User: A histidine sits on a strand in the cupin domain of this Gammaproteobacteria target, an (S)-ureidoglycine aminohydrolase cupin domain-containing protein. What suits an antibody Fv to the surface around it?

Target: MSLDVTALVRFEGAATPAEHSTVAAERRVRGSGAQAVWNHYADASGQFFAGVWQGEVGAWRVHYTEHEFCHLLEGRVALHDEAGGSATFAAGDSFVIPAGFSGTWEVLEPARKLYAIFEPKAG

Starting Fv: VH: QVQLVQSGAEVKKPGASVKVSCKASGYTFTGPYTNWMRQAPGQGLEWMGWIRTDDSGTTYADKFQGRVTFTLDTSISTAYMELSRLRSDDTAVYYCARNVYETRGPNFYWGQGTLVTVSS VL: DVVMTQSPLSLPVTLGQPASISCRSSQSVDDNGSDLDVHWYLQKPGQSPQLLIYLTDIRYSGVPDRFSGSGSGTDFTLKISRVEAEDVGVYYCMQVHKKRLTFGQGTKLEIK

In silico complex, binder last:
């Protein structure tokens, strides 16, 4: 049986509670690492996620095993690679962080983004 | 703290080769790239390329392709730069530098520099 | 290959006066269409270069607020609102593209 429109997931007005956290101290470069996540959707396989992220000014090391689509709603962020390259994104920008990326995520101005994540499973 | 200690000054004749070492020591949050730069007397910084400690992958600036070789000895945390077929205009201070994971952008720990003088 | 062109190459300045250094890049965007940023370094006499400004306009930790950066596309500027004696040295702009580093020629700042 196919799903109907009641299975569609709205972000606005959803009952999803915010999950507040701080980035682990050993990964933090600058700032408190304070962030909040509203993970509005996770598929049954545990491979697809979508929601909203919010973070305070700071920077921390990252390594991605997942592919992440990002659309910035507010703020300004940068991604720095391990060879000194950087890319900057501002409100209205969309980008993908592919699996295998390692570097530093920097929040330059308090930021909020929409995300969709695909996490590949082994075999 | 990270320290990059380079080998001492060298005097070479045209046509010779030089090999500069760069030994890393101390606690570090550095990335895997060792960059090499040089600075001729009274002139600016010039990037020569890098070697990646993870896989020994290299990239050389076009100007030095075919004359420069980067190598590693990971057992002693040392990177090497060898420049062959030296000319008088290769006289410069040569630097190694490594990226710092704490960077926002290309912040490096630099070695102290190695003067290589090429003269007849 | 990226070419970075600085001007002026020599900059004598009276103590307490402003200074401005220009940098032009031959490359305005990376392969994915994003603007490329410029970073600014100071090499004080007898020292290795130190980072002043990254991502065009962000002061590195501990850099005094008399230093500022600006620019976009291919044209970038470093400004010092009031030059102090410790600002003497050679200033470099730098750009990273496809993991390759390109420095400008340097601007030697001296107190006249």
């Amino acid at each position: 049986m196919s799903l109907d429109v009641t299975a569609l997931v709205r972000f606005e007005g959803a009952a999803t509670p915010a999950e507040h956290s701080t980035v682990a101290a050993e990964r933090r470069v600058r700032g408190s690492g304070a962030q909040a996540v509203w993970n509005h959707y996770a598929d049954a396989s545990g491979q697809f996620f979508a929601g909203v992220w919010q973070g305070e000014v700071g920077a921390w090391r990252v390594h991605y095993t997942e592919h992440e689509f990002c659309h910035l709603l507010e703020g300004r962020v940068a991604l720095h690679d391990e060879a000194g390259g950087s890319a900057t994104f501002a409100a209205g920008d969309s980008f993908v962080i592919p699996a295998g990326f390692s570097g530093t995520w920097e929040v330059l101005e308090p930021a909020r983004k929409l995300y969709a994540i695909f996490e590949p499973k082994a075999g | 703290q990270v320290q990059l200690v380079q080998s001492g000054a060298e005097v070479k004749k045209p046509g010779a080769s030089v090999k500069v070492s760069c030994k890393a020591s101390g606690y570090t949050f550095t990335g895997p790239y060792t960059n090499w730069m040089r600075q001729a007397p009274g002139q600016g910084l010039e990037w020569m390329g890098w070697i990646r400690t993870d896989d020994s992958g290299t990239t050389y600036a076009d100007k030095f392709q075919g004359r420069v070789t980067f190598t590693l000895d990971t057992s002693i945390s040392t990177a090497y730069m060898e420049l062959s077929r030296l000319r008088s205009d290769d006289t410069a201070v040569y630097y190694c530098a490594r990226n710092v994971y704490e960077t926002r952008g290309p912040n490096f720990y630099w070695g102290q520099g190695t003067l290589v003088t090429v003269s007849s | 290959d990226v070419v970075m062109t600085q001007s002026p190459l020599s900059l004598p300045v009276t103590l307490g006066q402003p200074a401005s250094i220009s940098c032009r890049s031959s490359q305005s965007v990376d392969d994915n269409g994003s603007d490329l940023d410029v970073h600014w370094y100071l090499q004080k006499p007898g020292q290795s270069p130190q980072l002043l400004i990254y991502l065009t306009d962000i002061r590195y930790s501990g850099v005094p607020d008399r230093f500022s950066g600006s620019g976009s596309g291919t044209d970038f500027t470093l400004k010092i609102s009031r030059v102090e004696a410790e600002d003497v040295g050679v200033y470099y702009c730098m750009q990273v593209h496809k993991k390759r580093l390109t420095f400008g020629q340097g601007t030697k700042l001296e107190i006249k």

Reply: The structures and binding effects here are computed, not measured, and may be mistaken. Numbering runs sequentially along each chain and follows no antibody scheme.

User: The first round changes heavy-chain threonine 103 to histidine, light-chain tyrosine 54 to asparagine and light-chain aspartate 57 to glutamine. What happens?

Reply: The starting Fv has no reliable placement, so its contacts are unknown. Predicted binding is essentially unchanged, and the variant's placement is also uncertain. The start remains the baseline, the design each mutation is made on and compared with.

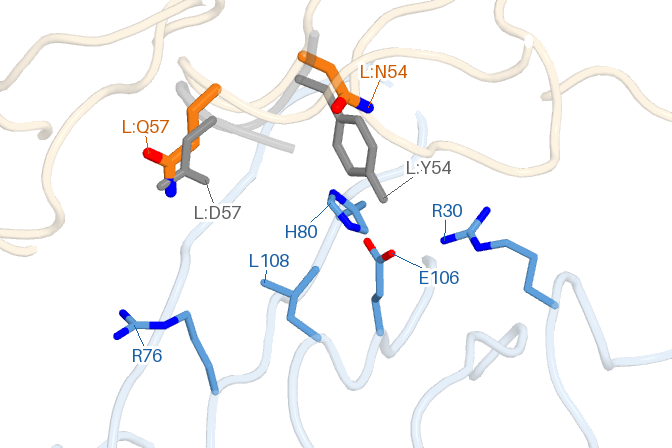
Light-chain tyrosine 54 to asparagine and aspartate 57 to glutamine, with old side chains gray, new ones orange, and target Arg76, His80 and Glu106 blue. Here and below, any dashes link polar atoms that lie close in one sampled model; the text follows the consensus of the predictions, so the two can differ.

User: What about light-chain leucine 55 to threonine?

Reply: This CDR-L2 leucine has no trustworthy contacts to compare. The variant is a better predicted binder and becomes the baseline. Thr55 rests against target Ser86 and hydrogen-bonds to it, which may help settle the Fv in one position.

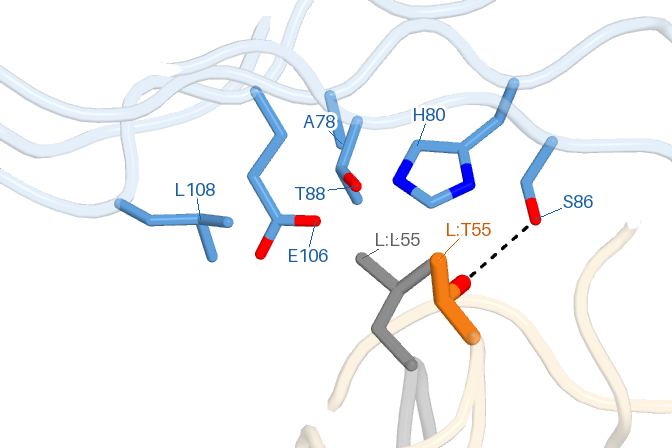
Light-chain leucine 55 to threonine, with target His80, Ser86 and Thr88.

User: And light-chain aspartate 57 to tryptophan?

Reply: Asp57, in the same loop, forms a salt bridge with target Arg76. Predicted binding is greatly reduced. No dependable pose remains, plausibly because a bulky, neutral ring cannot replace the charge pairing.

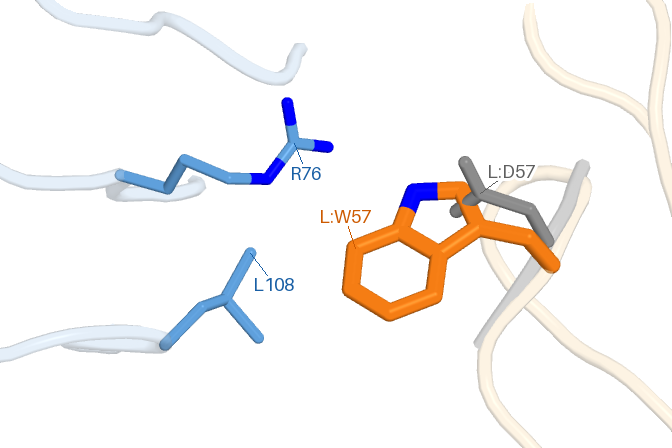
Light-chain aspartate 57 to tryptophan, with target Arg76 and Leu108.

User: How does heavy-chain proline 32 to leucine fare?

Reply: Pro32 in CDR-H1 lies against target Glu82. The variant is far inferior by the score and cannot be placed reliably. Proline's compact, rigid ring may hold the loop in a shape that fits.

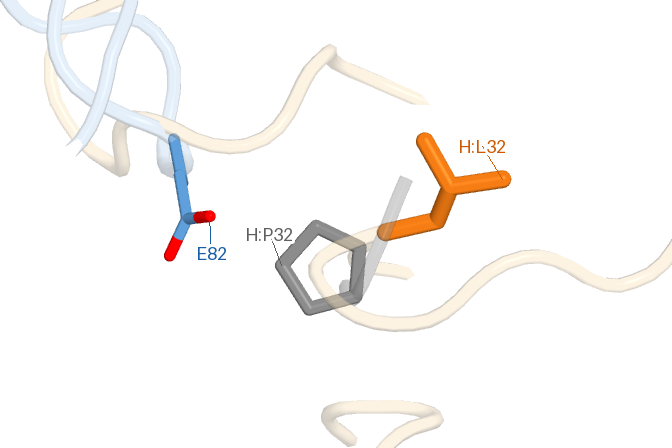
Heavy-chain proline 32 to leucine, overlaid on the earlier pose, with target Glu82.

User: Suppose heavy-chain tyrosine 101 goes to leucine and light-chain aspartate 57 to glutamate.

Reply: Tyr101 in CDR-H3 contacts target Val29, Ala59, His80 and Thr104 and hydrogen-bonds to Glu106, while Asp57 pairs with target Arg76. This is a much poorer predicted binder, with no clear pose. Losing the ring and hydroxyl could be responsible, as could lengthening the acid.

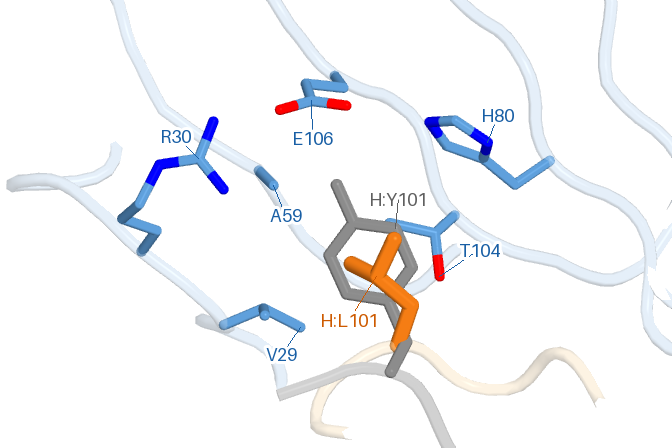
Heavy-chain tyrosine 101 to leucine, with target Val29, His80, Thr104 and Glu106.

User: What of heavy-chain asparagine 99 to glutamine with threonine 103 to valine?

Reply: Both sit in CDR-H3, where Asn99 hydrogen-bonds to the backbone of target Glu82 and Thr103 grazes target Val29 and Arg30. Predicted binding is sharply reduced, and the pose becomes uncertain. A longer amide might miss the backbone, but neither mutation is tested alone.

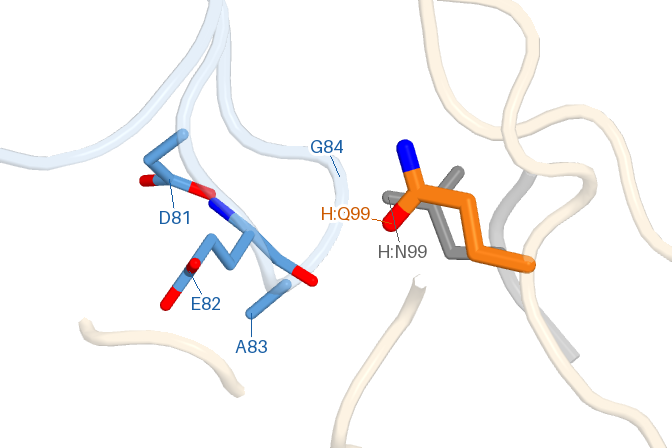
Heavy-chain asparagine 99 to glutamine, with target Glu82, Ala83 and Gly84.

User: And light-chain tyrosine 54 to leucine?

Reply: This framework tyrosine leans on target His80 and hydrogen-bonds to Glu106. By the score, leucine is far inferior. The Fv loses its defined placement, suggesting that the ring, its hydroxyl or both matter.

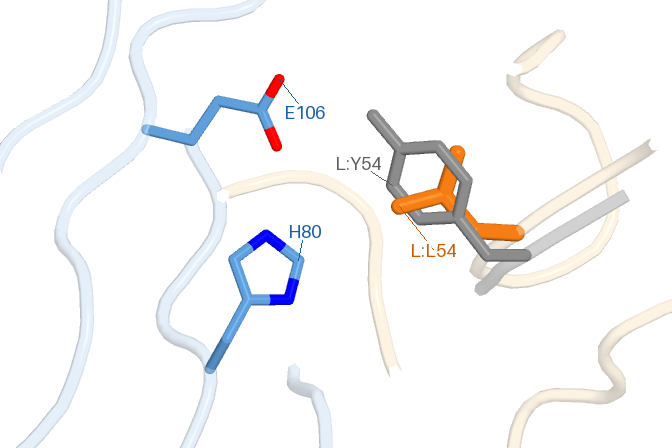
Light-chain tyrosine 54 to leucine, with target His80 and Glu106.

User: What does heavy-chain threonine 103 to phenylalanine do?

Reply: Thr103 only brushes target Val29 and Arg30. Predicted binding is reduced, with no reliable pose. A large hydrophobic ring may be awkward near the arginine, though the contacts do not establish that.

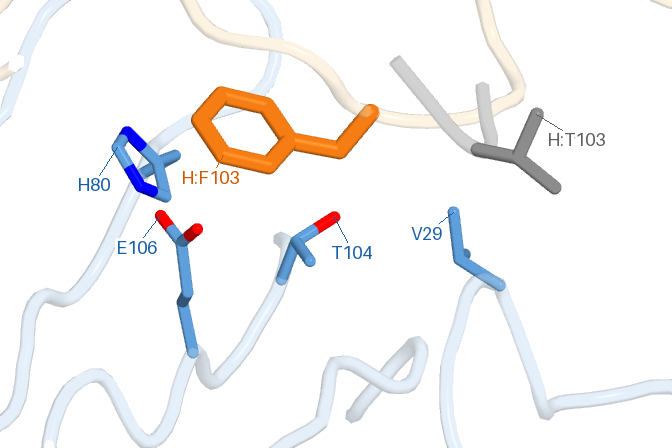
Heavy-chain threonine 103 to phenylalanine, overlaid on the earlier pose, with target Val29, His80 and Glu106.

User: How about heavy-chain tyrosine 33 to arginine with light-chain tyrosine 54 to asparagine?

Reply: Tyr33 in CDR-H1 covers target Glu82 and Ala83, while Tyr54 meets target His80 and Glu106. The result is a far poorer predicted binder whose position is unresolved. Two aromatic contacts go at once, so either loss could explain it. The Thr55 design is still the baseline.

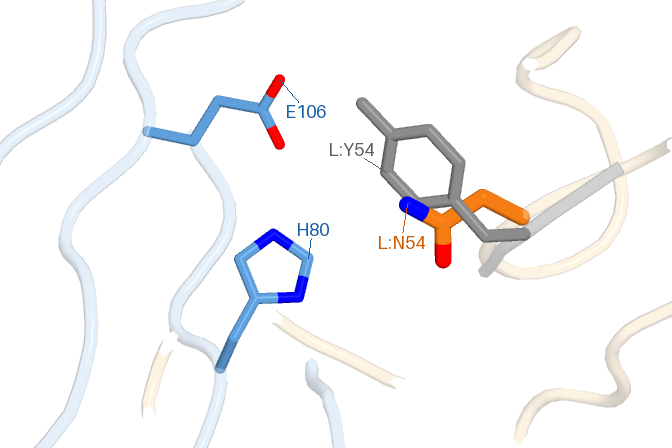
Light-chain tyrosine 54 to asparagine, overlaid on the earlier pose, with target His80 and Glu106.

User: And heavy-chain threonine 103 to glutamate?

Reply: The threonine again offers only glancing contact with target Val29 and Arg30. Predicted binding is improved, and Glu103 joins the baseline. It packs against target Arg30, where opposite charges probably help, although no salt bridge is modelled.

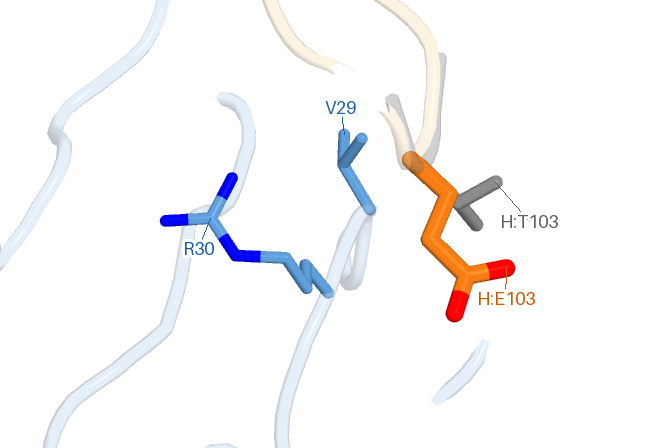
Heavy-chain threonine 103 to glutamate, with target Val29 and Arg30.

User: What follows from heavy-chain phenylalanine 29 to tyrosine?

Reply: Phe29 in CDR-H1 touches target Val29 and Arg61. The two designs are about level by the score, so the baseline stays. Tyr29 keeps only the Arg61 contact, and its hydroxyl seems to add little.

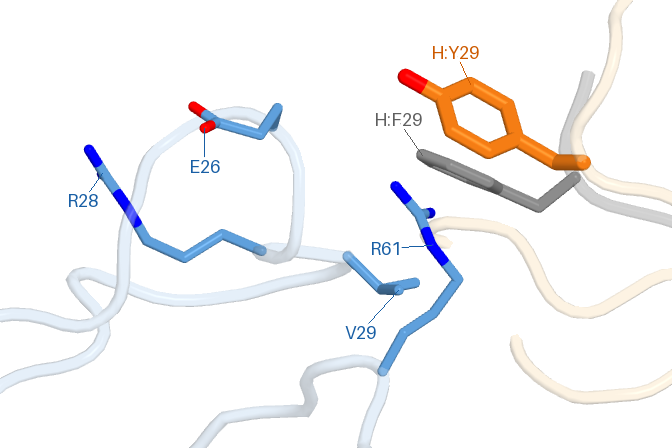
Heavy-chain phenylalanine 29 to tyrosine, with target Val29 and Arg61.

User: This round changes light-chain threonine 55 to leucine and isoleucine 58 to valine. How does it compare?

Reply: Thr55 hydrogen-bonds to target Ser86, and Ile58, also in CDR-L2, contacts target Leu108. The pair is superior by the score, and both are kept. Leu55 now lies against target His80 and Thr88, while Val58 retains the Leu108 contact. Since threonine outranks leucine in the earlier background, the preference may depend on surrounding residues, and neither mutation earns the credit alone.

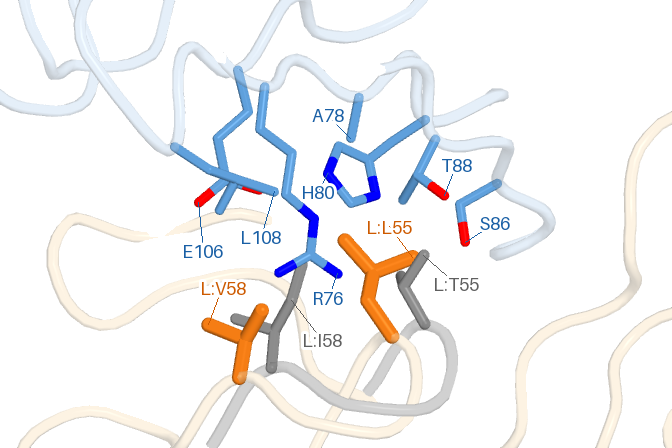
Light-chain threonine 55 to leucine and isoleucine 58 to valine, with target His80, Ser86, Thr88 and Leu108.

User: What about heavy-chain tyrosine 33 to methionine with arginine 104 to tryptophan?

Reply: Tyr33 rests on target Glu82 and Ala83, whereas Arg104 in CDR-H3 has no consistent contact. Predicted binding is greatly reduced. Met33 keeps the tyrosine's partners, and Trp104 meets target Val29, His80 and Thr104, hydrogen-bonding to His80. However, the pose shifts, and heavy-chain Tyr101 loses target Val29, Ala59 and His80. Tryptophan may compete for an occupied patch, though methionine could also contribute.

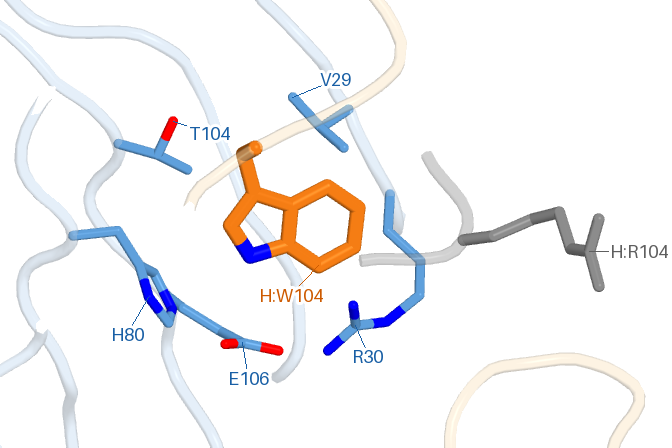
Heavy-chain arginine 104 to tryptophan, with the old binder overlaid on the new pose and target Val29, His80 and Thr104.

User: And light-chain serine 34 to isoleucine?

Reply: Ser34 in CDR-L1 scarcely reaches target Phe89. The mutation gives a better predicted binder, which becomes the baseline. Ile34 nestles against target Ala87 and Phe89, a hydrophobic patch that likely favors the larger, nonpolar side chain. Heavy-chain Tyr101 also gains a hydrogen bond to target Arg30.

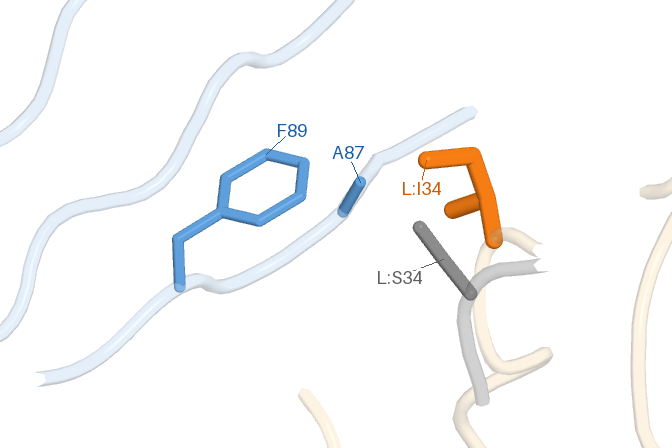
Light-chain serine 34 to isoleucine, with target Ala87 and Phe89.

User: What happens with heavy-chain tyrosine 101 to histidine, heavy-chain glutamate 102 to aspartate and light-chain aspartate 37 to proline?

Reply: Tyr101 contacts target Val29, Ala59, His80, Thr104 and Glu106, hydrogen-bonding to Arg30, Glu106 and, through its own backbone, Arg61. Glu102 skims target Val29, and Asp37 in CDR-L1 skims target Thr88. Predicted binding is improved, and all three are carried forward.

His101 keeps target Val29, His80 and Thr104 without those hydrogen bonds, Asp102 still skims Val29, and Pro37 sits against target Ser86. Light-chain Leu55 gains a backbone hydrogen bond to target Arg76, while heavy-chain Asn99 loses its packing against target Ala83 and Gly84. Proline may stiffen its loop, but the contacts do not clearly explain the gain.

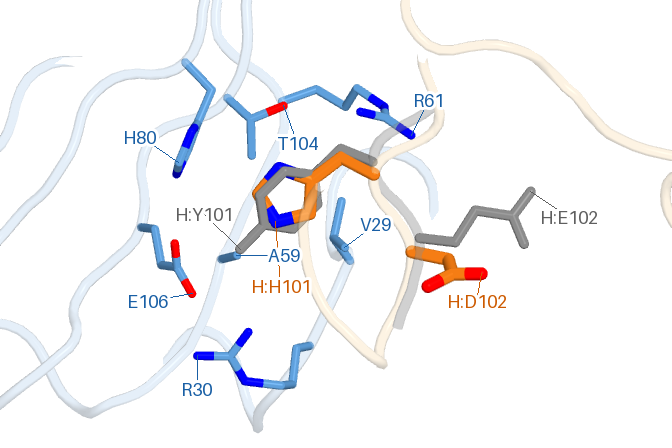
Heavy-chain tyrosine 101 to histidine and glutamate 102 to aspartate, with target Val29, His80 and Thr104.

User: And light-chain leucine 55 to lysine?

Reply: Leu55 touches target His80, Ser86 and Thr88, and its backbone bonds to Arg76. Lysine is far inferior by the score and leaves no credible pose. A positive charge probably fits badly in a packed spot near that arginine.

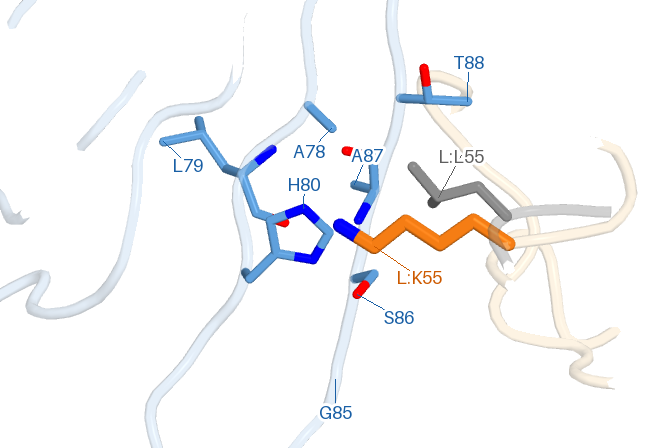
Light-chain leucine 55 to lysine, overlaid on the earlier pose, with target His80, Ser86 and Thr88.

User: Which design ranks highest, and what does this target want?

Reply: The highest-ranked design is: VH: QVQLVQSGAEVKKPGASVKVSCKASGYTFTGPYTNWMRQAPGQGLEWMGWIRTDDSGTTYADKFQGRVTFTLDTSISTAYMELSRLRSDDTAVYYCARNVHDERGPNFYWGQGTLVTVSS VL: DVVMTQSPLSLPVTLGQPASISCRSSQSVDDNGIDLPVHWYLQKPGQSPQLLIYLTDVRYSGVPDRFSGSGSGTDFTLKISRVEAEDVGVYYCMQVHKKRLTFGQGTKLEIK

It differs from the start by heavy-chain His101, Asp102 and Glu103 and light-chain Ile34, Pro37 and Val58. It is a far better predicted binder, with a confidently modelled interface.

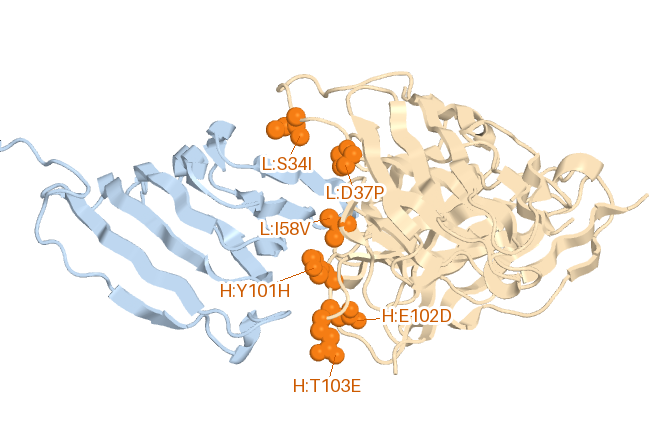
The whole complex, with the target pale blue, the binder pale orange and side chains that differ from the start as orange spheres.

The predictions favor surrounding target His80 with rings: heavy-chain His101 and Pro106, and light-chain Tyr54, which also hydrogen-bonds to target Glu106. They favor acids beside the target's arginines, with light-chain Asp57 at Arg76 and heavy-chain Glu103 near Arg30. Along the strands, they favor uncharged light-chain side chains: Ile34 on target Ala87 and Phe89, Pro37 on Ser86, Leu55 on His80 and Thr88, and Val58 on Leu108. The target's turn from Glu82 to Gly85 is held by heavy-chain Pro32, Tyr33, Phe108 and the short amide of Asn99, with light-chain Val96 and Lys99.

They disfavor leucine in place of heavy-chain Pro32 or light-chain Tyr54, a positive charge at light-chain position 55, and bulky aromatics at light-chain position 57, heavy-chain position 103 and possibly heavy-chain position 104.